Researcher: The target is an anti-anti-sigma factor from Actinoplanes friuliensis, possibly just one domain, and the binder is a nanobody.

Target: MVRVTVSGDVDAGTAPMLDRALQQALDQGQDRLEIDLAGVTHFSCAGLVVLVQTAERCRGDFVVVRTAAAVRRLLRVLDPPPLPSASSEGVTAELRF

Starting nanobody: EVQLVESGGGLVQAGGSLGLSCSASGLTEGLYVMGWYRQAPGKQREFVARISSSGSTDYADTVKGRFTISRDNAKNTVYLQMNSLKPEDTAVYYCSSRRLFGPMYWGQGTLVTVSS

The predicted pose of the binder on its target:
């Protein structure tokens, strides 16, 4: 399992860095990618596009384990799943914007 | 509850063709990525092909040009057309489904045997 933790603003300026980090996480070839967005303070359509494109390329589990209110409102429009329990094990990456 | 049922497996001569289908039921609201994986005896399960809800496709290098994945959204069915089969393609083939954000679901598998 690989986990990517994101905090701060996700917008058109920061989305390319998020995209690179998620591609690096996919390249590790793990069977599960977890994304923690609880620290995100703003989340634009640019960020959503990155998540959707990454989810479509992911060959294993792709799970958003925590969200902030701004993220949750946007995700409900596309794919309103129940919130899963977060795993405490695996490789992590932190992104601060 | 999501259920995936594969069909179409069997014995085929090398160089031949075989079509697999996978019928999905119990899919909840949302976008799904569908795919095929295979597992040969004594080996790990490997990716074969996937198709997104929009129709974008991806293939393992070992099958490009020989295998074609397609889907019929009205029937919730995904297909794998396998041409120019080799003995190395012998495996149990598994259908897969995943919500855009979520875990993988698997079928029971269908055996494909390619004899020389």
């Amino acid at each position: 399992m690989v986990r990517v933790t994101v905090s701060g603003d996700v917008d058109a300026g920061t989305a390319p860095m998020l995209d690179r980090a998620l591609q690096q996480a996919l390249d590790q070839g793990q069977d599960r990618l977890e994304i923690d967005l609880a620290g995100v303070t703003h989340f634009s359509c640019a960020g959503l596009v990155v998540l959707v494109q990454t989810a479509e390329r992911c060959r294993g589990d792709f799970v958003v384990v925590r969200t902030a209110a701004a993220v949750r409102r946007l995700l409900r429009v596309l794919d309103p799943p129940p919130l899963p329990s977060a795993s405490s094990e695996g490789v992590t990456a932190e992104l601060r914007f | 509850e999501v259920q995936l049922v594969e069909s179409g497996g069997g014995l085929v001569q090398a160089g031949g063709s075989l079509g697999l289908s996978c019928s999905a039921s119990g899919l909840t609201e949302g976008l799904y990525v569908m795919g095929w994986y295979r597992q040969a005896p004594g080996k790990q399960r490997e990716f074969v092909a996937r198709i997104s809800s929009s129709g974008s496709t991806d293939y393992a290098d070992t099958v490009k040009g020989r295998f074609t994945i397609s889907r019929d959204n009205a029937k919730n069915t995904v297909y794998l057309q396998m041409n120019s089969l080799k003995p190395e393609d012998t495996a149990v083939y598994y259908c897969s489904s995943r919500r855009l954000f979520g875990p993988m679901y698997w079928g029971q598998g269908t055996l494909v045997t390619v004899s020389s």

Numbering runs sequentially along each chain, with no antibody scheme. How does the nanobody sit?

Modeller: Every structure and binding outcome here is a prediction, with nothing measured. CDR3 lies across a target helix, loop and strand. Its R98 hydrogen-bonds to the backbone of target A55, C58 and G60, while L100 and F101 cover a hydrophobic patch around target A55. G102 and M104 bond to the strand at target F62 and D61, and R99 forms a salt bridge with target D79. Nanobody Y37, F47 and D58 surround target R59, and R50 in CDR2 bonds to the helix end.

Researcher: With that as the template, what does S52R+G102T do?

Modeller: Predicted binding is greatly reduced, and the variant has no reliable placement. S52 in CDR2 only grazes target E56, whereas G102 bonds backbone to backbone with target F62. Branched threonine may fit badly there, but the two mutations can't be separated.

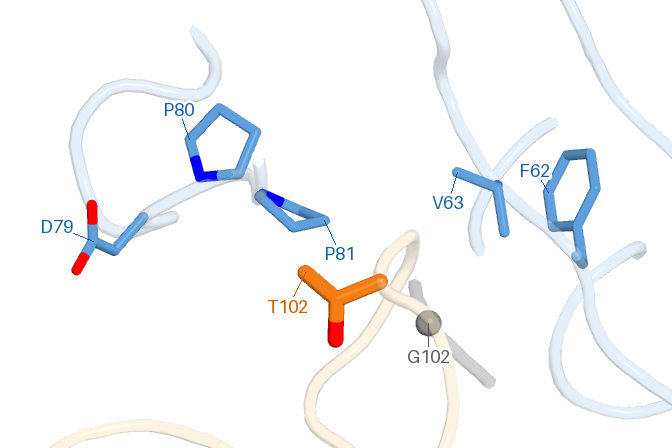
G102T near target F62, V63 and D79, with the old side chain gray, the new one orange and target residues blue. The close-ups each come from a single predicted structure, whose polar contacts are dashed; the text goes by what most predictions agree on, which may be fewer bonds.

Researcher: And R98T+P103R, both in CDR3?

Modeller: Predicted affinity falls sharply, again without a trustworthy pose. Threonine is presumably too short to reach the target backbone that R98 holds. P103 only brushes target D61, and its share is unknown.

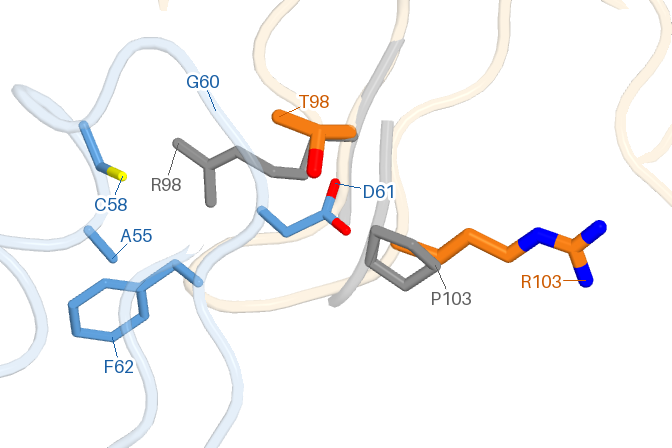
R98T+P103R laid onto the template's pose, near target A55, C58, G60 and D61.

Researcher: What about S53V+R98K?

Modeller: The modelled interaction gets much weaker, and docking is uncertain. S53 in CDR2 hardly meets target E56. Lysine keeps the charge of R98 but lacks its broad guanidinium group, which can bond to several carbonyls at once. That is a plausible cause, though not isolated.

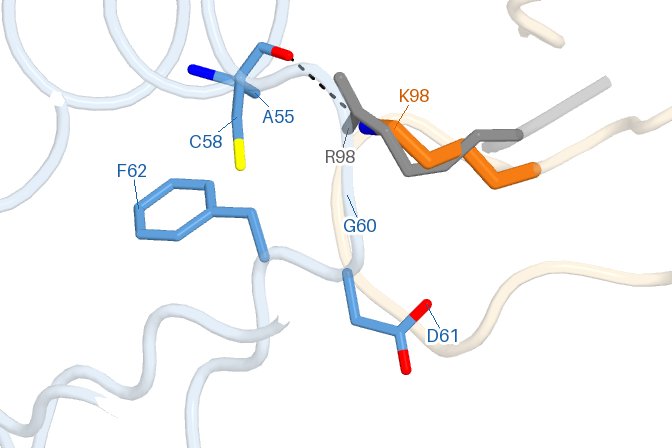
R98K beside target A55, C58 and G60.

Researcher: How does S53R+G102P fare?

Modeller: It is far inferior by the score, with no dependable pose. Proline has no backbone NH and restricts the loop, so it could disrupt the pairing with target F62. The bulky arginine at the interface rim may also contribute.

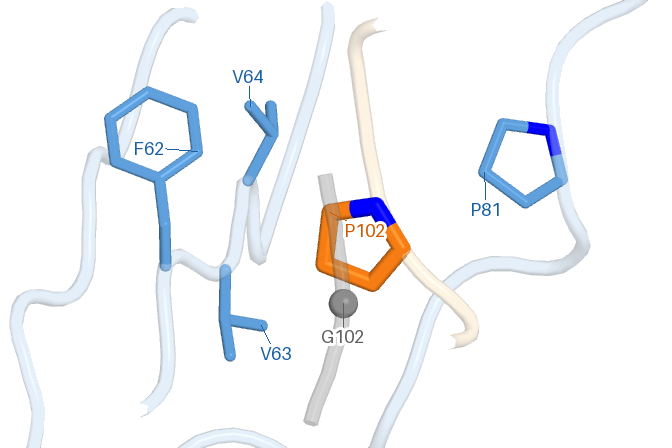
G102P beside target F62, V63, V64 and P81.

Researcher: What happens with R98I alone?

Modeller: Predicted binding is severely reduced, and the complex is no longer well defined. Isoleucine's side chain cannot hydrogen-bond to target A55, C58 or G60. This single mutation shows how much the model depends on R98.

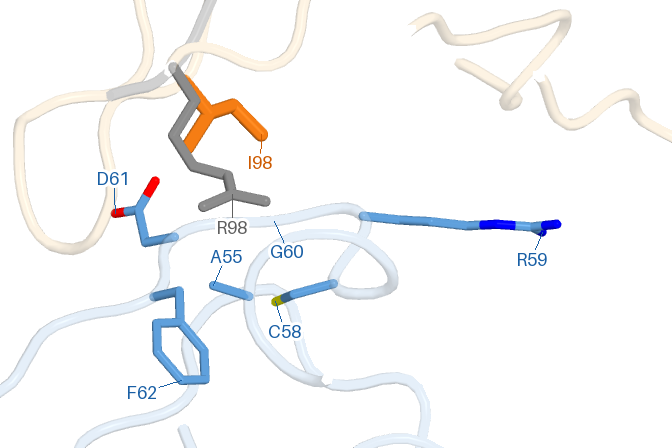
R98I laid onto the template's pose, near target A55, C58 and G60.

Researcher: And R98K+M104N?

Modeller: Predicted affinity drops steeply, leaving no credible pose. Besides losing the arginine, the variant puts a shorter, polar side chain where M104 rests against target G60. Both could matter.

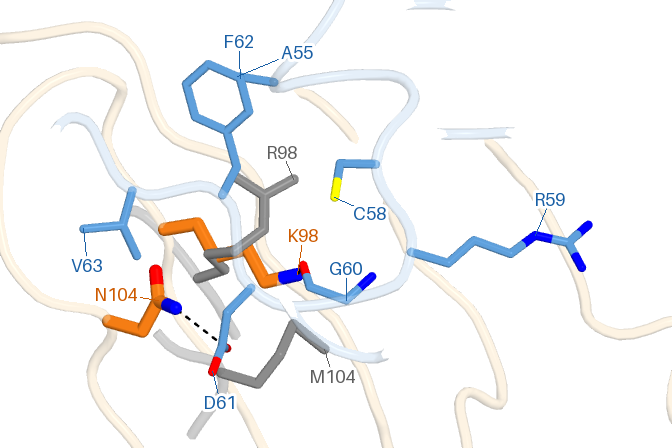
R98K+M104N near target A55, C58, G60 and D61.

Researcher: What does G30A+R98E give?

Modeller: It is expected to reduce affinity greatly, and its placement is unresolved. G30 in CDR1 only skims target D79. Glutamate is the likelier cause, since it would present negative charge to the carbonyl oxygens that accept bonds from R98.

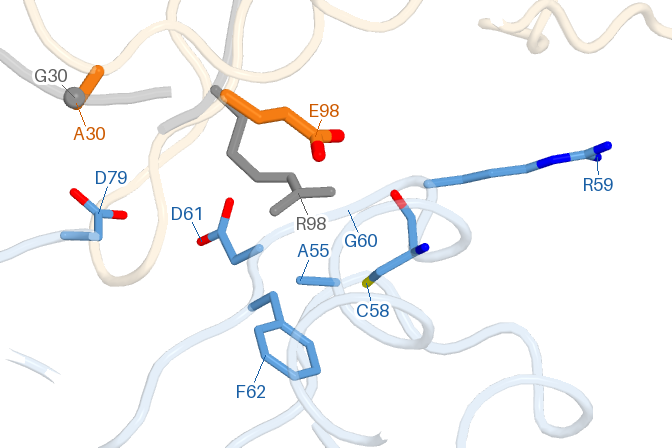
G30A+R98E laid onto the template's pose, near target A55, C58, G60 and D79.

Researcher: What about Y59E in CDR2?

Modeller: Predicted binding is essentially unchanged, so the template stays. Tyrosine and glutamate both make only glancing contact with target R59. A nearby opposite charge apparently offers little unless it is positioned to pair.

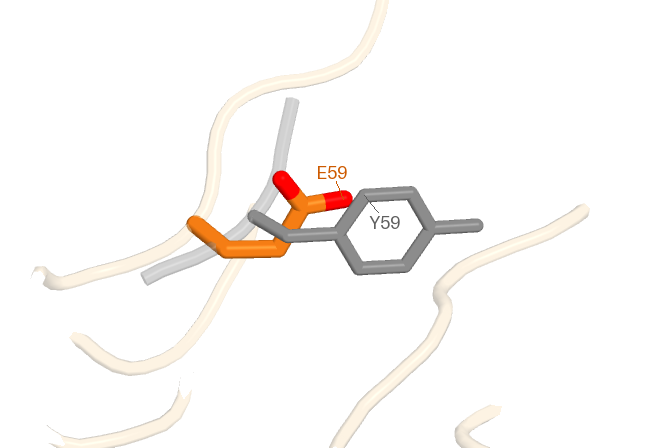
Y59E, with no target residue close enough to be drawn.

Researcher: And D58F+R98K?

Modeller: The modelled interaction is far weaker, with no settled pose. Phenylalanine cannot keep the salt bridge from nanobody D58 to target R59. Still, lysine at 98 has now fared badly with three different partners, suggesting that charge alone cannot replace arginine.

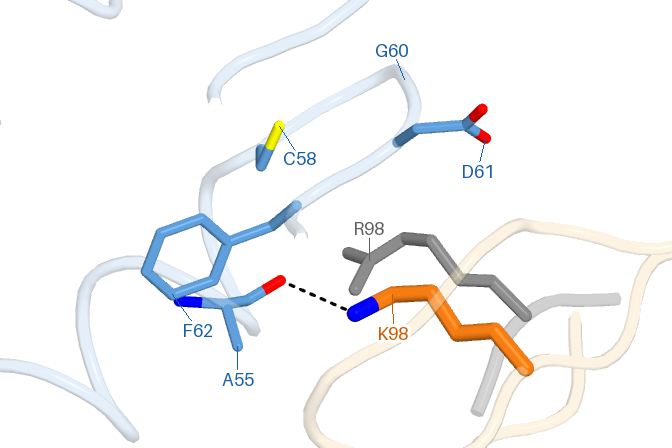
R98K with target A55, C58, G60, D61 and F62.

Researcher: How about L100M+G102Y in CDR3?

Modeller: Predicted affinity falls. Methionine still covers target V52 and A55 but loses leucine's backbone bond to target D79. Tyrosine lies along the target's proline-rich loop, bonding to P81, while the pairing with target F62 disappears. Nanobody F101 gains a backbone bond to target V64, but it and R99 both release target D79. CDR3 seems to shift, and the new contacts don't compensate.

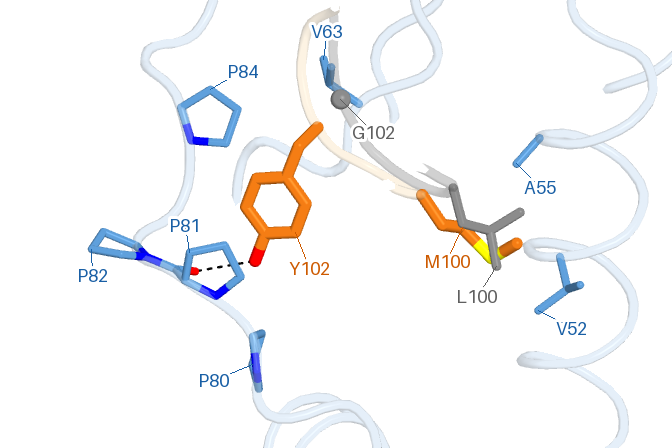
L100M+G102Y near target V52, A55, P80, P81 and P84.

Researcher: What does V33Y in CDR1 do?

Modeller: Predicted binding is improved, and this becomes the template. Valine scarcely reaches target E56. Tyrosine lies against it and hydrogen-bonds to the backbone of target A55 and E56, so its length and hydroxyl appear to suit the helix end. Nanobody R50 also gains a bond to target C58, though the R99 salt bridge and some packing are lost.

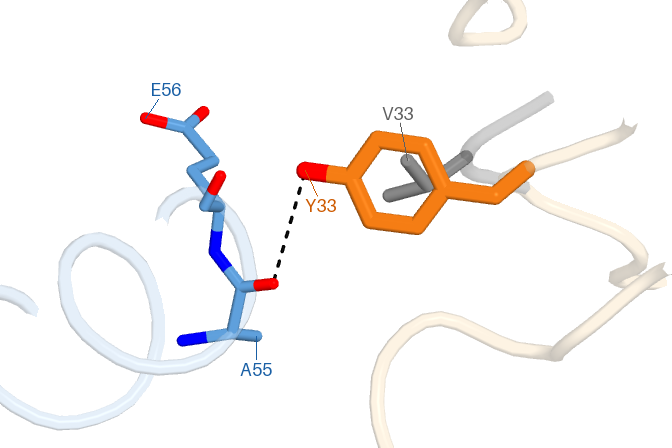
V33Y beside target A55 and E56.

Researcher: On that template, what about D58Y+L100M?

Modeller: The modelled interaction gets much weaker. Tyrosine gives up the salt bridge to target R59 and finds no lasting contact. Methionine keeps target A55 and adds V52, while nanobody F101 trades target A55 for L75. The lost charge pair is the likelier explanation, but neither mutation is isolated.

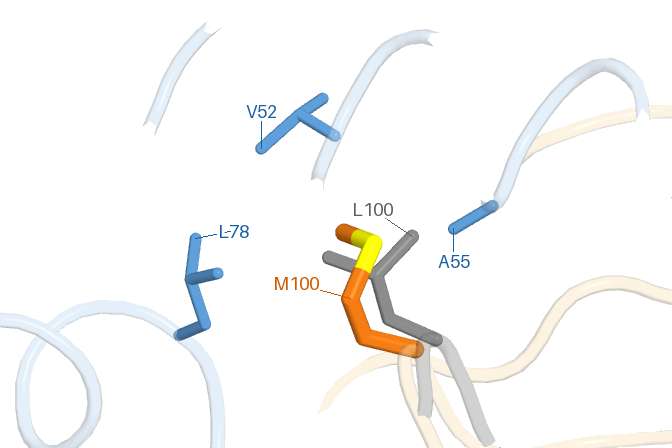
L100M near target V52, A55 and L78.

Researcher: And T57I+M104L?

Modeller: Predicted affinity rises, and both mutations join the template. Position 57 in CDR2 has no persistent target contact either way. Leucine keeps methionine's contact with target G60 and backbone bond to target D61, though it no longer packs against D61. Elsewhere, Y33 gains a bond to the target E56 side chain, R50 bonds to target A55, and R99 regains its salt bridge. Any benefit looks indirect and can't be assigned to one mutation.

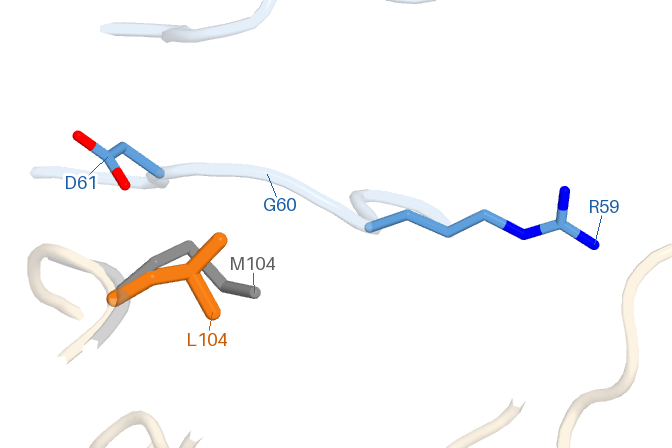
M104L beside target R59, G60 and D61.

Researcher: What happens with R98Q?

Modeller: Predicted binding is strongly reduced. Glutamine can donate hydrogen bonds, yet it merely grazes target G60, D61 and F62, and arginine's bonds to the backbone are gone. Nanobody R99 also loses its salt bridge. The pocket seems to need arginine's reach and shape together.

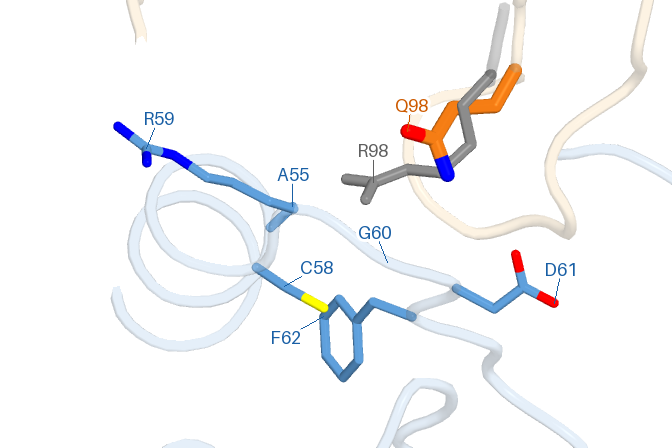
R98Q near target A55, C58, G60, D61 and F62.

Researcher: How does E29S+P103S do?

Modeller: It is superior by the score and becomes the template. Proline at 103 only brushes the target's strands, whereas serine hydrogen-bonds to target R32. In CDR1, E29 has no stable contact and serine just reaches target P82. The new bond is a plausible reason, although E29S may contribute.

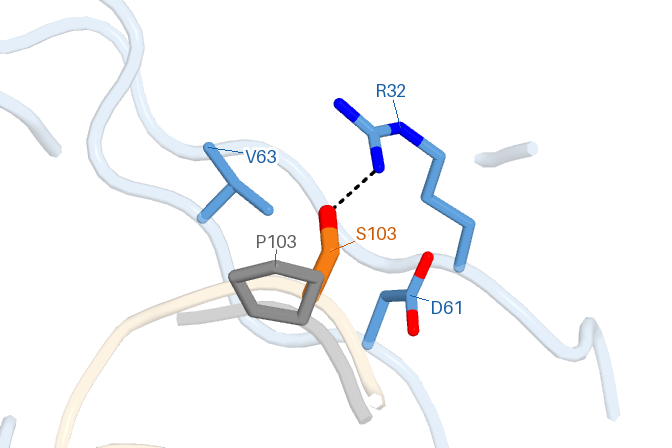
P103S near target R32, D61 and V63.

Researcher: And R99G in CDR3?

Modeller: Predicted affinity falls a long way, and the pose becomes unreliable. In this template R99 lies against target D79, pairs with its charge and bonds to the backbone of target D79 and P80. Glycine removes that side chain and may also loosen the loop.

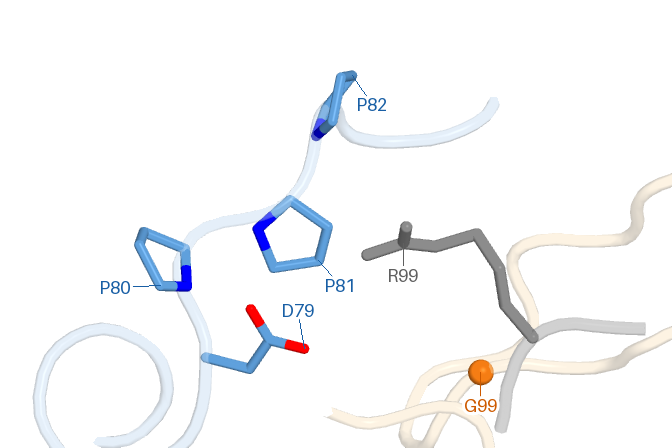
R99G beside target D79, P80, P81 and P82.

Researcher: What about L100I+G102Q?

Modeller: It is expected to reduce affinity substantially. Isoleucine keeps target A55 and L78, exchanging D79 for V52. Glutamine preserves the backbone bond to target F62 and adds contacts with target P81, P82 and P84. However, R99 loses its salt bridge and its bond to target P80, and Y33 loses its bond to target A55. The new side chains may displace these neighbours, though which is responsible is unclear.

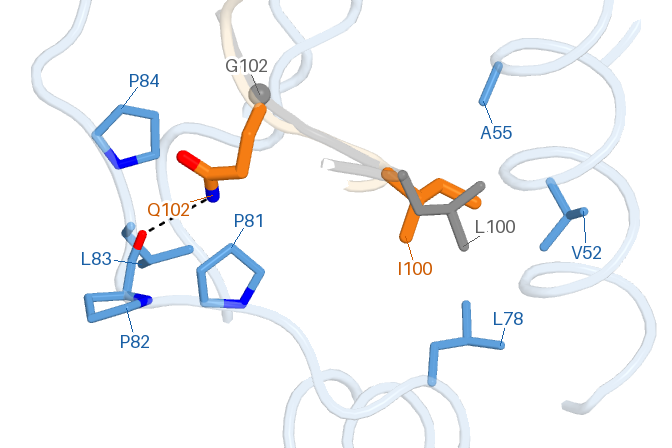
L100I+G102Q near target V52, A55, L78, P81, P82 and P84.

Researcher: Which design comes out best overall?

Modeller: The one carrying E29S+V33Y+T57I+P103S+M104L. Its predicted binding is greatly improved over the start, and its interface is confidently modelled.

Final nanobody: EVQLVESGGGLVQAGGSLGLSCSASGLTSGLYYMGWYRQAPGKQREFVARISSSGSIDYADTVKGRFTISRDNAKNTVYLQMNSLKPEDTAVYYCSSRRLFGSLYWGQGTLVTVSS

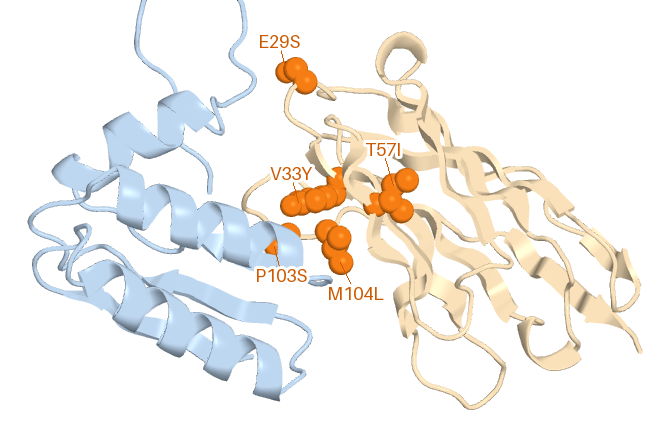
The whole final complex, with the target pale blue, the binder pale orange and side chains that differ from the start as orange spheres.

Researcher: So what does this target want from a binder?

Modeller: The predictions favor hydrogen bonds to its exposed backbone around the helix end, above all from arginine at nanobody position 98, supported by tyrosine at 33 and arginine at 50. They favor complementary charges, with R99 facing target D79 and, on less direct evidence, nanobody D58 facing target R59. Leucine at 100 and phenylalanine at 101 cover the hydrophobic patch, though F101 is never varied. Along the target's strands, the best design has glycine at 102, a small polar serine at 103 and hydrophobic leucine at 104.

The predictions argue against replacing R98, even with lysine, or stripping the side chain from R99. Aromatics at 58 and larger residues at 102 also fare badly, though always in paired mutations. Added contacts tend to help the modelled interaction when the R98 bonds, the pairing with target F62 and the charge pair at target R59 stay intact.